# Reading a nanobody interface, substitution by substitution

## The starting design

The target is a luciferase domain-containing protein from Actinomycetes, possibly a single domain of it, and the binder is a nanobody. All structures and outcomes here are computed, so each verdict reflects a prediction and not a measured affinity.

Target sequence: MSKSLRDALAGLDGVVEARSAFKDETAYWVNGKEIAHFEGERAIDIRLTRAGIRDRRQELRADPRVRLRPTASDWLTVEFAAADEEFVVALVEAAAAVHRAPTGTIAEPPPTGSDLARRRRFH

Starting nanobody: QVQLQESGGGLVQPGGSLRLSCAASGTISIGSLRGWYRQAPGKERELVASIWGSGSTYYAESVEGRFTISRDNVKNTLYLQMNSLKPEDTAMYYCRDFLSGSWGQGTQVTVSS

The predicted pose of the binder on its target:
């Protein structure tokens, strides 16, 4: 089940699976920005951006699966069951769309090695 | 890009019913077309109902038990069945594509004797 979800996320346009800047695990990257990583088996952090969250705030607040940060953040958390996987994919796709490189340009790859160490951040 | 067109609004007496439709065109992910909003004159736009990919639904307290949201993924169409309509339901109704954030042009619902 989680393998199927991971495959769906990795298959989204412009998404690359690579090591997380926040955790000692893999994450999903678009155009050099980390946009999602799992928080254990049943939660995922998604970088929809402050603007994307604000723009969708009524729907996100109404969704019992969504946890918003107490202060403005690029990130939200989704707690999910197998039945919620389509929702997770939809939200990660929205995050990916915000971060994609313009059409006709080359997307920036995920950072590696010392570049990844220098980009470590809290969220 | 997503284009949205609402229809089915009109003038109806209190206690009556209407069925709104929102047809989506363009490239659409399944489950992206999912929310109905409304805006009455002088009021903020409010989420009325939402349906998520799992089939789970949300309804604003003011409409719960009277409105039913549904989706036809084959037709890329979102519906709002509105029963037991009240004057306070008078508003412009909009659908929204969650992923793109796109809005339709709206359809007017007027509940008046």

Numbering runs sequentially along each chain, without an antibody scheme.

The nanobody sits on two helical stretches and a loop. In its third binding loop, CDR3, R96 forms a salt bridge with target D55, while F98 and L99 make backbone hydrogen bonds to target R56. Framework residues Y37, R45 and L47 hold target Q58 and E59. From CDR2, W52 lies on target D63 and R65, and Y58 on target A62. In CDR1, R34 rests on target F87. This design is the current lead until another surpasses it.

## CDR3 and CDR1 along the helices

Problem: What happens with F to H at position 98, in CDR3?

Solution: Predicted binding is essentially unchanged, and the current lead stays. F98 packs against target R56, E59 and L60, whereas the more polar histidine meets target P64 in a different pose. The tie therefore does not show that histidine can do phenylalanine's job.

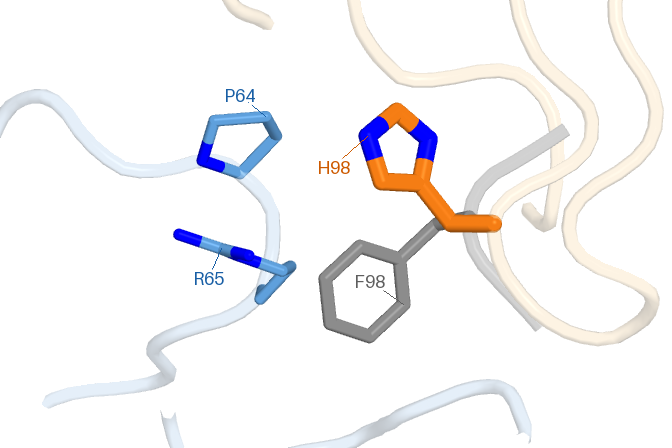
F to H at position 98 near target P64 and R65, with the old binder laid onto the new pose, the old side chain gray, the new one orange and target residues blue. These views use one predicted model apiece and draw its polar contacts as dashes; the description keeps to bonds found in a majority of the models.

Problem: How does S to N at position 100, also in CDR3, fare?

Solution: The modelled interaction gets much weaker. Serine only grazes target R56, yet with the larger asparagine no reliable pose emerges. So light a contact does not explain the loss.

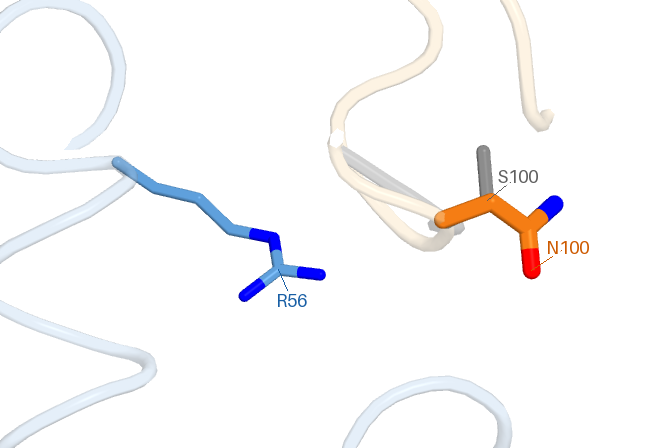
S to N at position 100 near target R56, with the variant laid onto the earlier pose.

Problem: What about I to T at position 30, in CDR1, together with S to K at position 100?

Solution: Predicted affinity decreases. The original residues brush target E86 and R56, respectively, and the variant's placement is uncertain. Lysine could be repelled by R56, but neutral asparagine also does poorly here, and the effect of T30 cannot be separated.

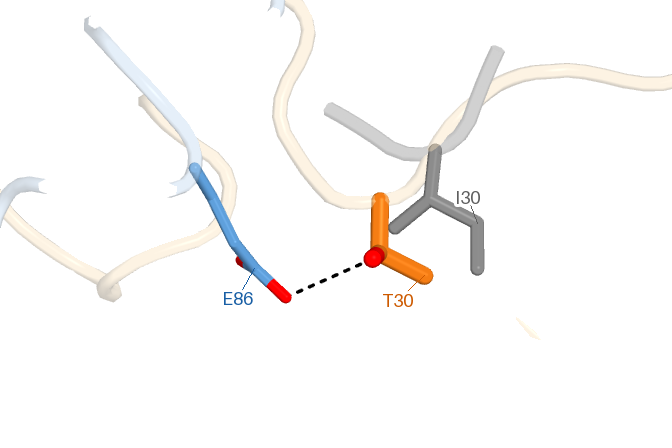
I to T at position 30 beside target E86.

Problem: What does R to M at position 34, in CDR1, do?

Solution: It is predicted to weaken binding greatly. R34 packs on target F87 but lies near the like charge of target R65. Methionine removes that charge, yet the complex has no dependable pose. Arginine's charged tip may be worth more on this largely acidic surface than the repulsion costs.

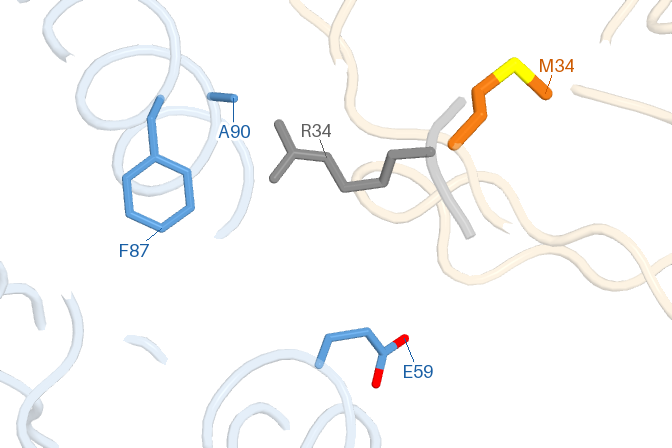
R to M at position 34, with target E59, F87 and A90.

Problem: What follows from G to S at position 31, in CDR1, with R to Y at position 96, in CDR3?

Solution: Predicted binding is sharply reduced, and the pose becomes uncertain. G31 has no steady target contact, while R96 pairs with target D55 and hydrogen-bonds to its backbone. Tyrosine cannot form a salt bridge, a plausible cause, though neither substitution is isolated.

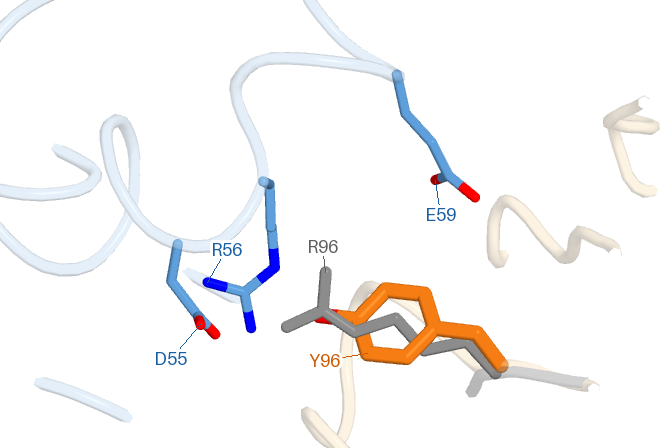
R to Y at position 96 near target D55, R56 and E59, with the variant laid onto the earlier pose.

## CDR3 and the surrounding loops

Problem: How does the design respond to F to L at position 98?

Solution: Predicted affinity decreases steeply, and no convincing pose remains. Leucine is hydrophobic too, but its branched shape may not reproduce the flat ring's fit against target R56, E59 and L60.

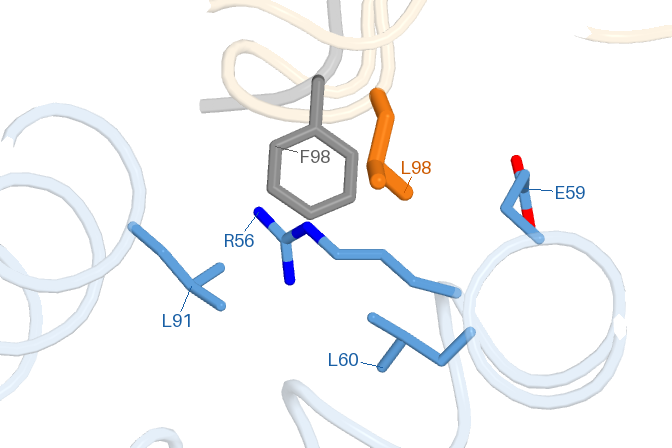
F to L at position 98, with target R56, E59, L60 and L91.

Problem: What comes of G to Y at position 35, in CDR1, plus L to M at position 99, in CDR3?

Solution: The pair is expected to hurt badly. G35 skims target E59, and L99 packs on target A90 and A94. The variant cannot be placed with confidence. Tyrosine may crowd the interface, or flexible methionine may fit the alanines less well.

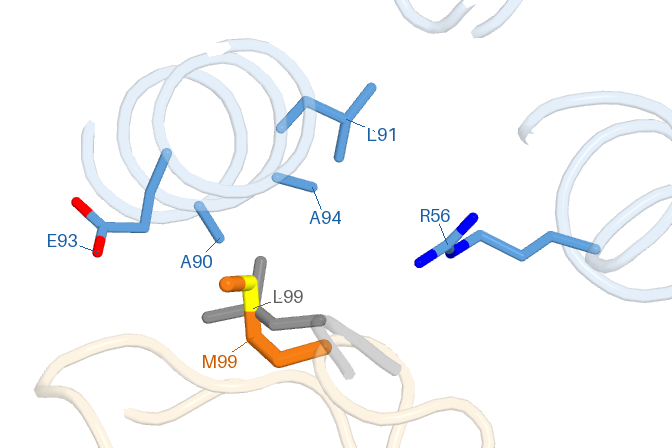
L to M at position 99, with target R56, A90, L91, E93 and A94.

Problem: What is the effect of G to N at position 101, in CDR3?

Solution: The modelled interaction gets far weaker. Glycine makes only glancing contact with target D55 and R56. Asparagine could in principle hydrogen-bond to either, but no trustworthy pose appears, and the contacts offer no clear reason.

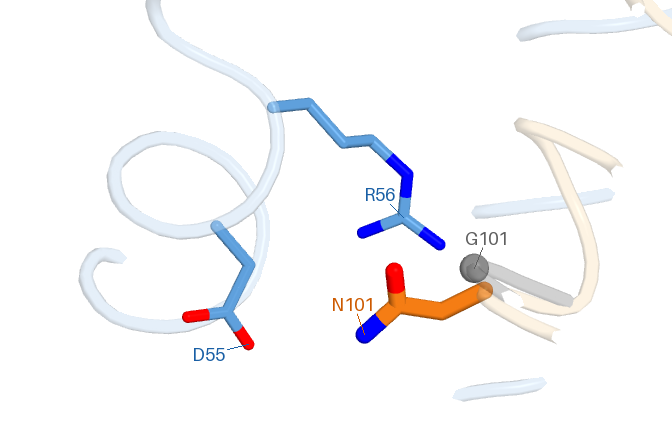
G to N at position 101 beside target D55 and R56.

Problem: How does F to Y at position 98 work alongside L to N at position 99?

Solution: Predicted binding is greatly reduced, with no settled pose. Both substitutions add polarity where the originals pack on nonpolar groups, F98 on target L60 and L99 on target A90 and A94. Burying unpaired polar groups may be the cost, and either could be responsible.

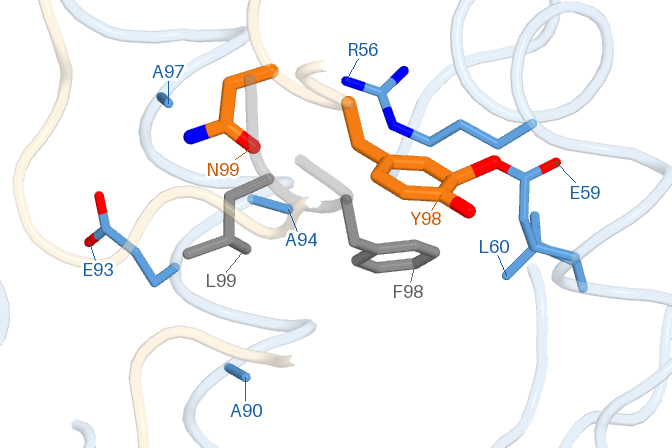
F to Y at position 98 and L to N at position 99, with target R56, E59, L60, A90, E93, A94 and A97.

Problem: What about Y to F at position 58, in CDR2, with G to V at position 101?

Solution: Together they are predicted to weaken binding severely, leaving the pose in doubt. Phenylalanine retains the ring that lies on target A62 but drops its hydroxyl. Valine adds branching next to the backbone, near target D55 and R56. This design cannot tell those effects apart.

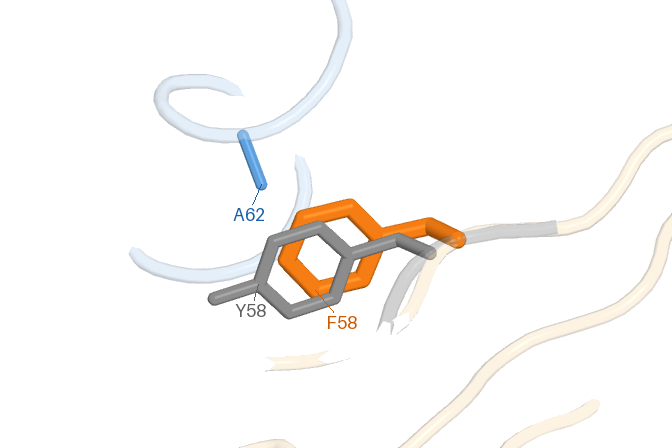
Y to F at position 58 beside target A62.

## CDR1 near E93 and CDR3 near D55

Problem: What happens when S to A at position 29, in CDR1, accompanies R to Y at position 96?

Solution: Predicted affinity again decreases sharply, without a reliable pose. S29 hardly reaches target E93, whereas R96 has its salt bridge to target D55. Two poor designs now share Y96, which casts suspicion on it, although it is never tried alone.

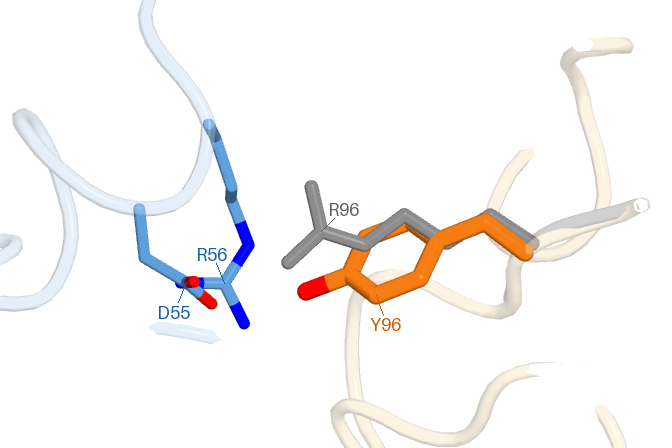
R to Y at position 96 near target D55 and R56, with the variant laid onto the earlier pose.

Problem: And S to T at position 29 by itself?

Solution: Predicted binding is improved, and this design becomes the current lead. Serine's faint touch on target E93 gives way to no steady contact at all, so direct contacts do not explain the gain. Threonine's extra methyl group might influence the shape of CDR1.

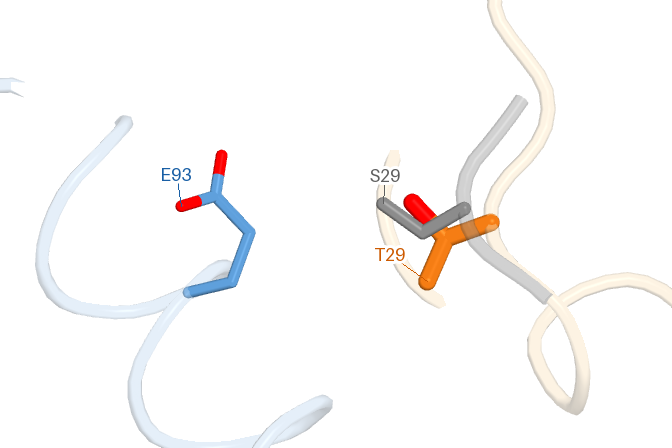
S to T at position 29 near target E93.

## CDR2 and CDR3 across the site

Problem: With T29 in place, what do W to H at position 52, in CDR2, and F to Y at position 98 do?

Solution: The modelled interaction gets much weaker, and the docking is uncertain. In the current lead, W52 covers target D63 and R65, and F98 packs on target R56, L60 and L91. Both replacements are more polar, and their effects are entangled here.

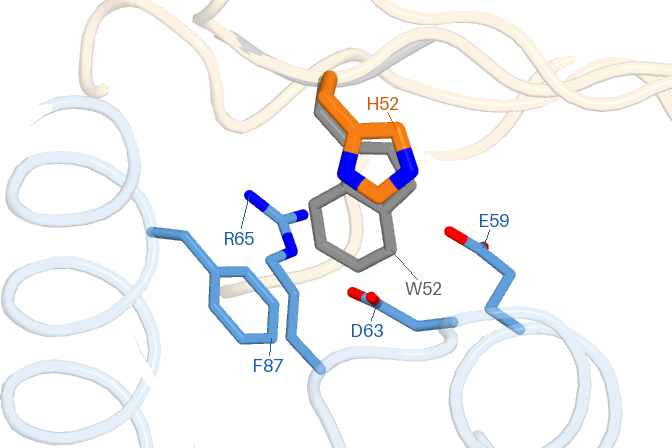
W to H at position 52, with target E59, D63, R65 and F87.

Problem: How does G to A at position 101 compare with the current lead?

Solution: It is expected to hurt considerably. Glycine just brushes target R56, and adding one methyl group leaves no credible pose. The contacts do not reveal why.

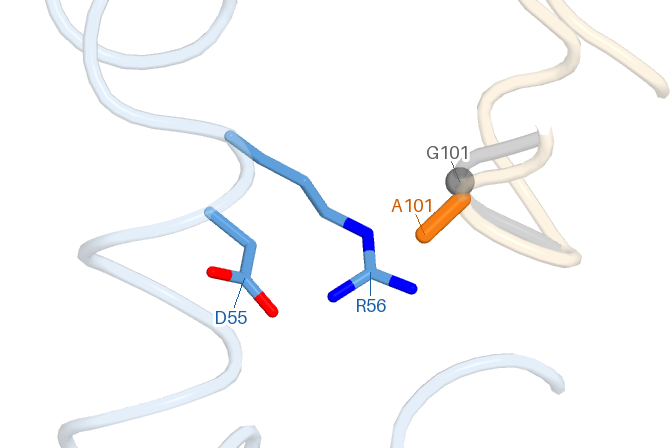
G to A at position 101 beside target D55 and R56.

Problem: What does F to Y at position 98 do alone?

Solution: Predicted binding is strongly reduced, again with an unresolved pose. The added hydroxyl is thus enough for a large loss, so the earlier pairing says little about H52. The ring lies against target L60 and L91, which probably offer a hydroxyl neither room nor a partner.

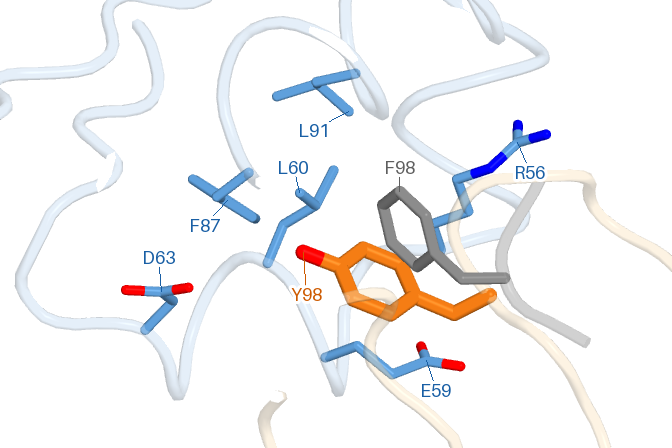
F to Y at position 98, with target R56, E59, L60, D63, F87 and L91.

Problem: What about G to L at position 101?

Solution: This is predicted to strengthen binding, and L101 joins T29 in the current lead. Where glycine grazes target R56, leucine packs on both D55 and R56, although binder R96 loses its salt bridge to D55. Charged residues have carbon segments that a nonpolar side chain can cover. Leucine may have a reach and shape for this that alanine, valine and asparagine lack.

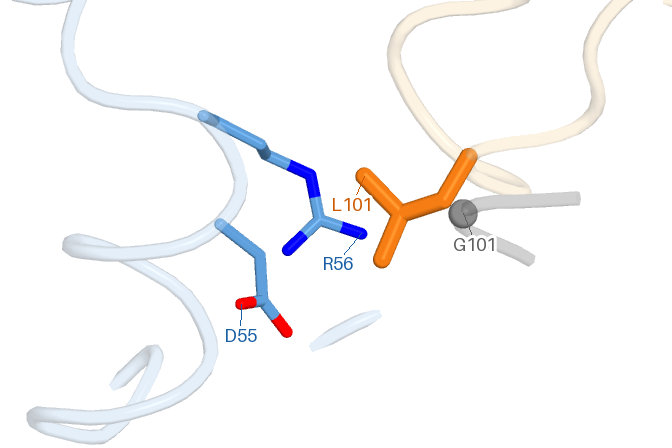
G to L at position 101 beside target D55 and R56.

Problem: What results from W to I at position 52 with G to L at position 53, both in CDR2?

Solution: Predicted affinity increases, and both substitutions are carried forward. In the current lead, W52 hydrogen-bonds to target D63 and packs on D63, P64 and R65. Isoleucine keeps only the packing on P64 and R65, while L53 lightly touches target A83 and D84, where glycine has no steady contact. The pair may suit the loop's shape better, but neither earns the credit alone.

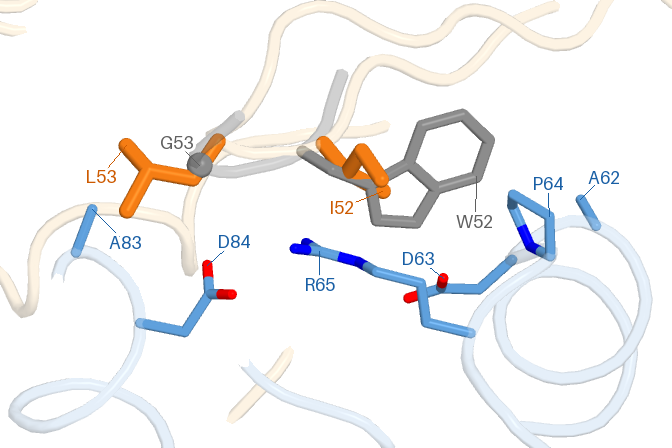
W to I at position 52 and G to L at position 53, with target A62, D63, P64, R65, A83 and D84.

## The whole interface

The best design carries T29, I52, L53 and L101. Its modelled interaction is far stronger than the starting design's, and its interface is predicted with confidence.

Final nanobody: QVQLQESGGGLVQPGGSLRLSCAASGTITIGSLRGWYRQAPGKERELVASIILSGSTYYAESVEGRFTISRDNVKNTLYLQMNSLKPEDTAMYYCRDFLSLSWGQGTQVTVSS

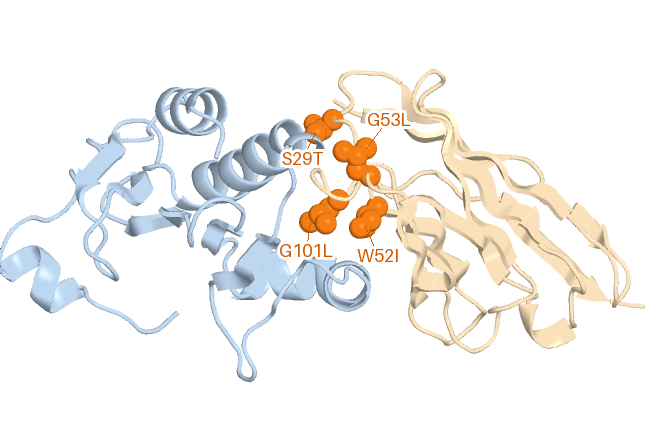
The final complex, with the target pale blue, the binder pale orange and side chains that differ from the start as orange spheres.

## What the target asks of a binder

The predictions favor nonpolar packing along the helices. Binder F98 finally rests on target R56, E59, L60 and F87, L99 on F87, A90 and L91, and L101 on D55 and R56. Binder T29 now also packs on target F87 and A90. Toward the target's loop, I52, accepted together with L53, covers P64 and R65, while Y58 lies on A62.

They also favor positive charge facing the acidic residues. Binder R34 ends up in salt bridges with target E59 and D63, and R96 with E59. The framework's hydrogen bonds to target Q58 and E59 persist but are untested by substitution.

The predictions argue against methionine at binder position 34, leucine or tyrosine at 98, asparagine at 100, and alanine or asparagine at 101. Histidine at 98 changes the pose for no gain. Replacing R96 or L99 also looks risky, though that evidence comes only from paired substitutions.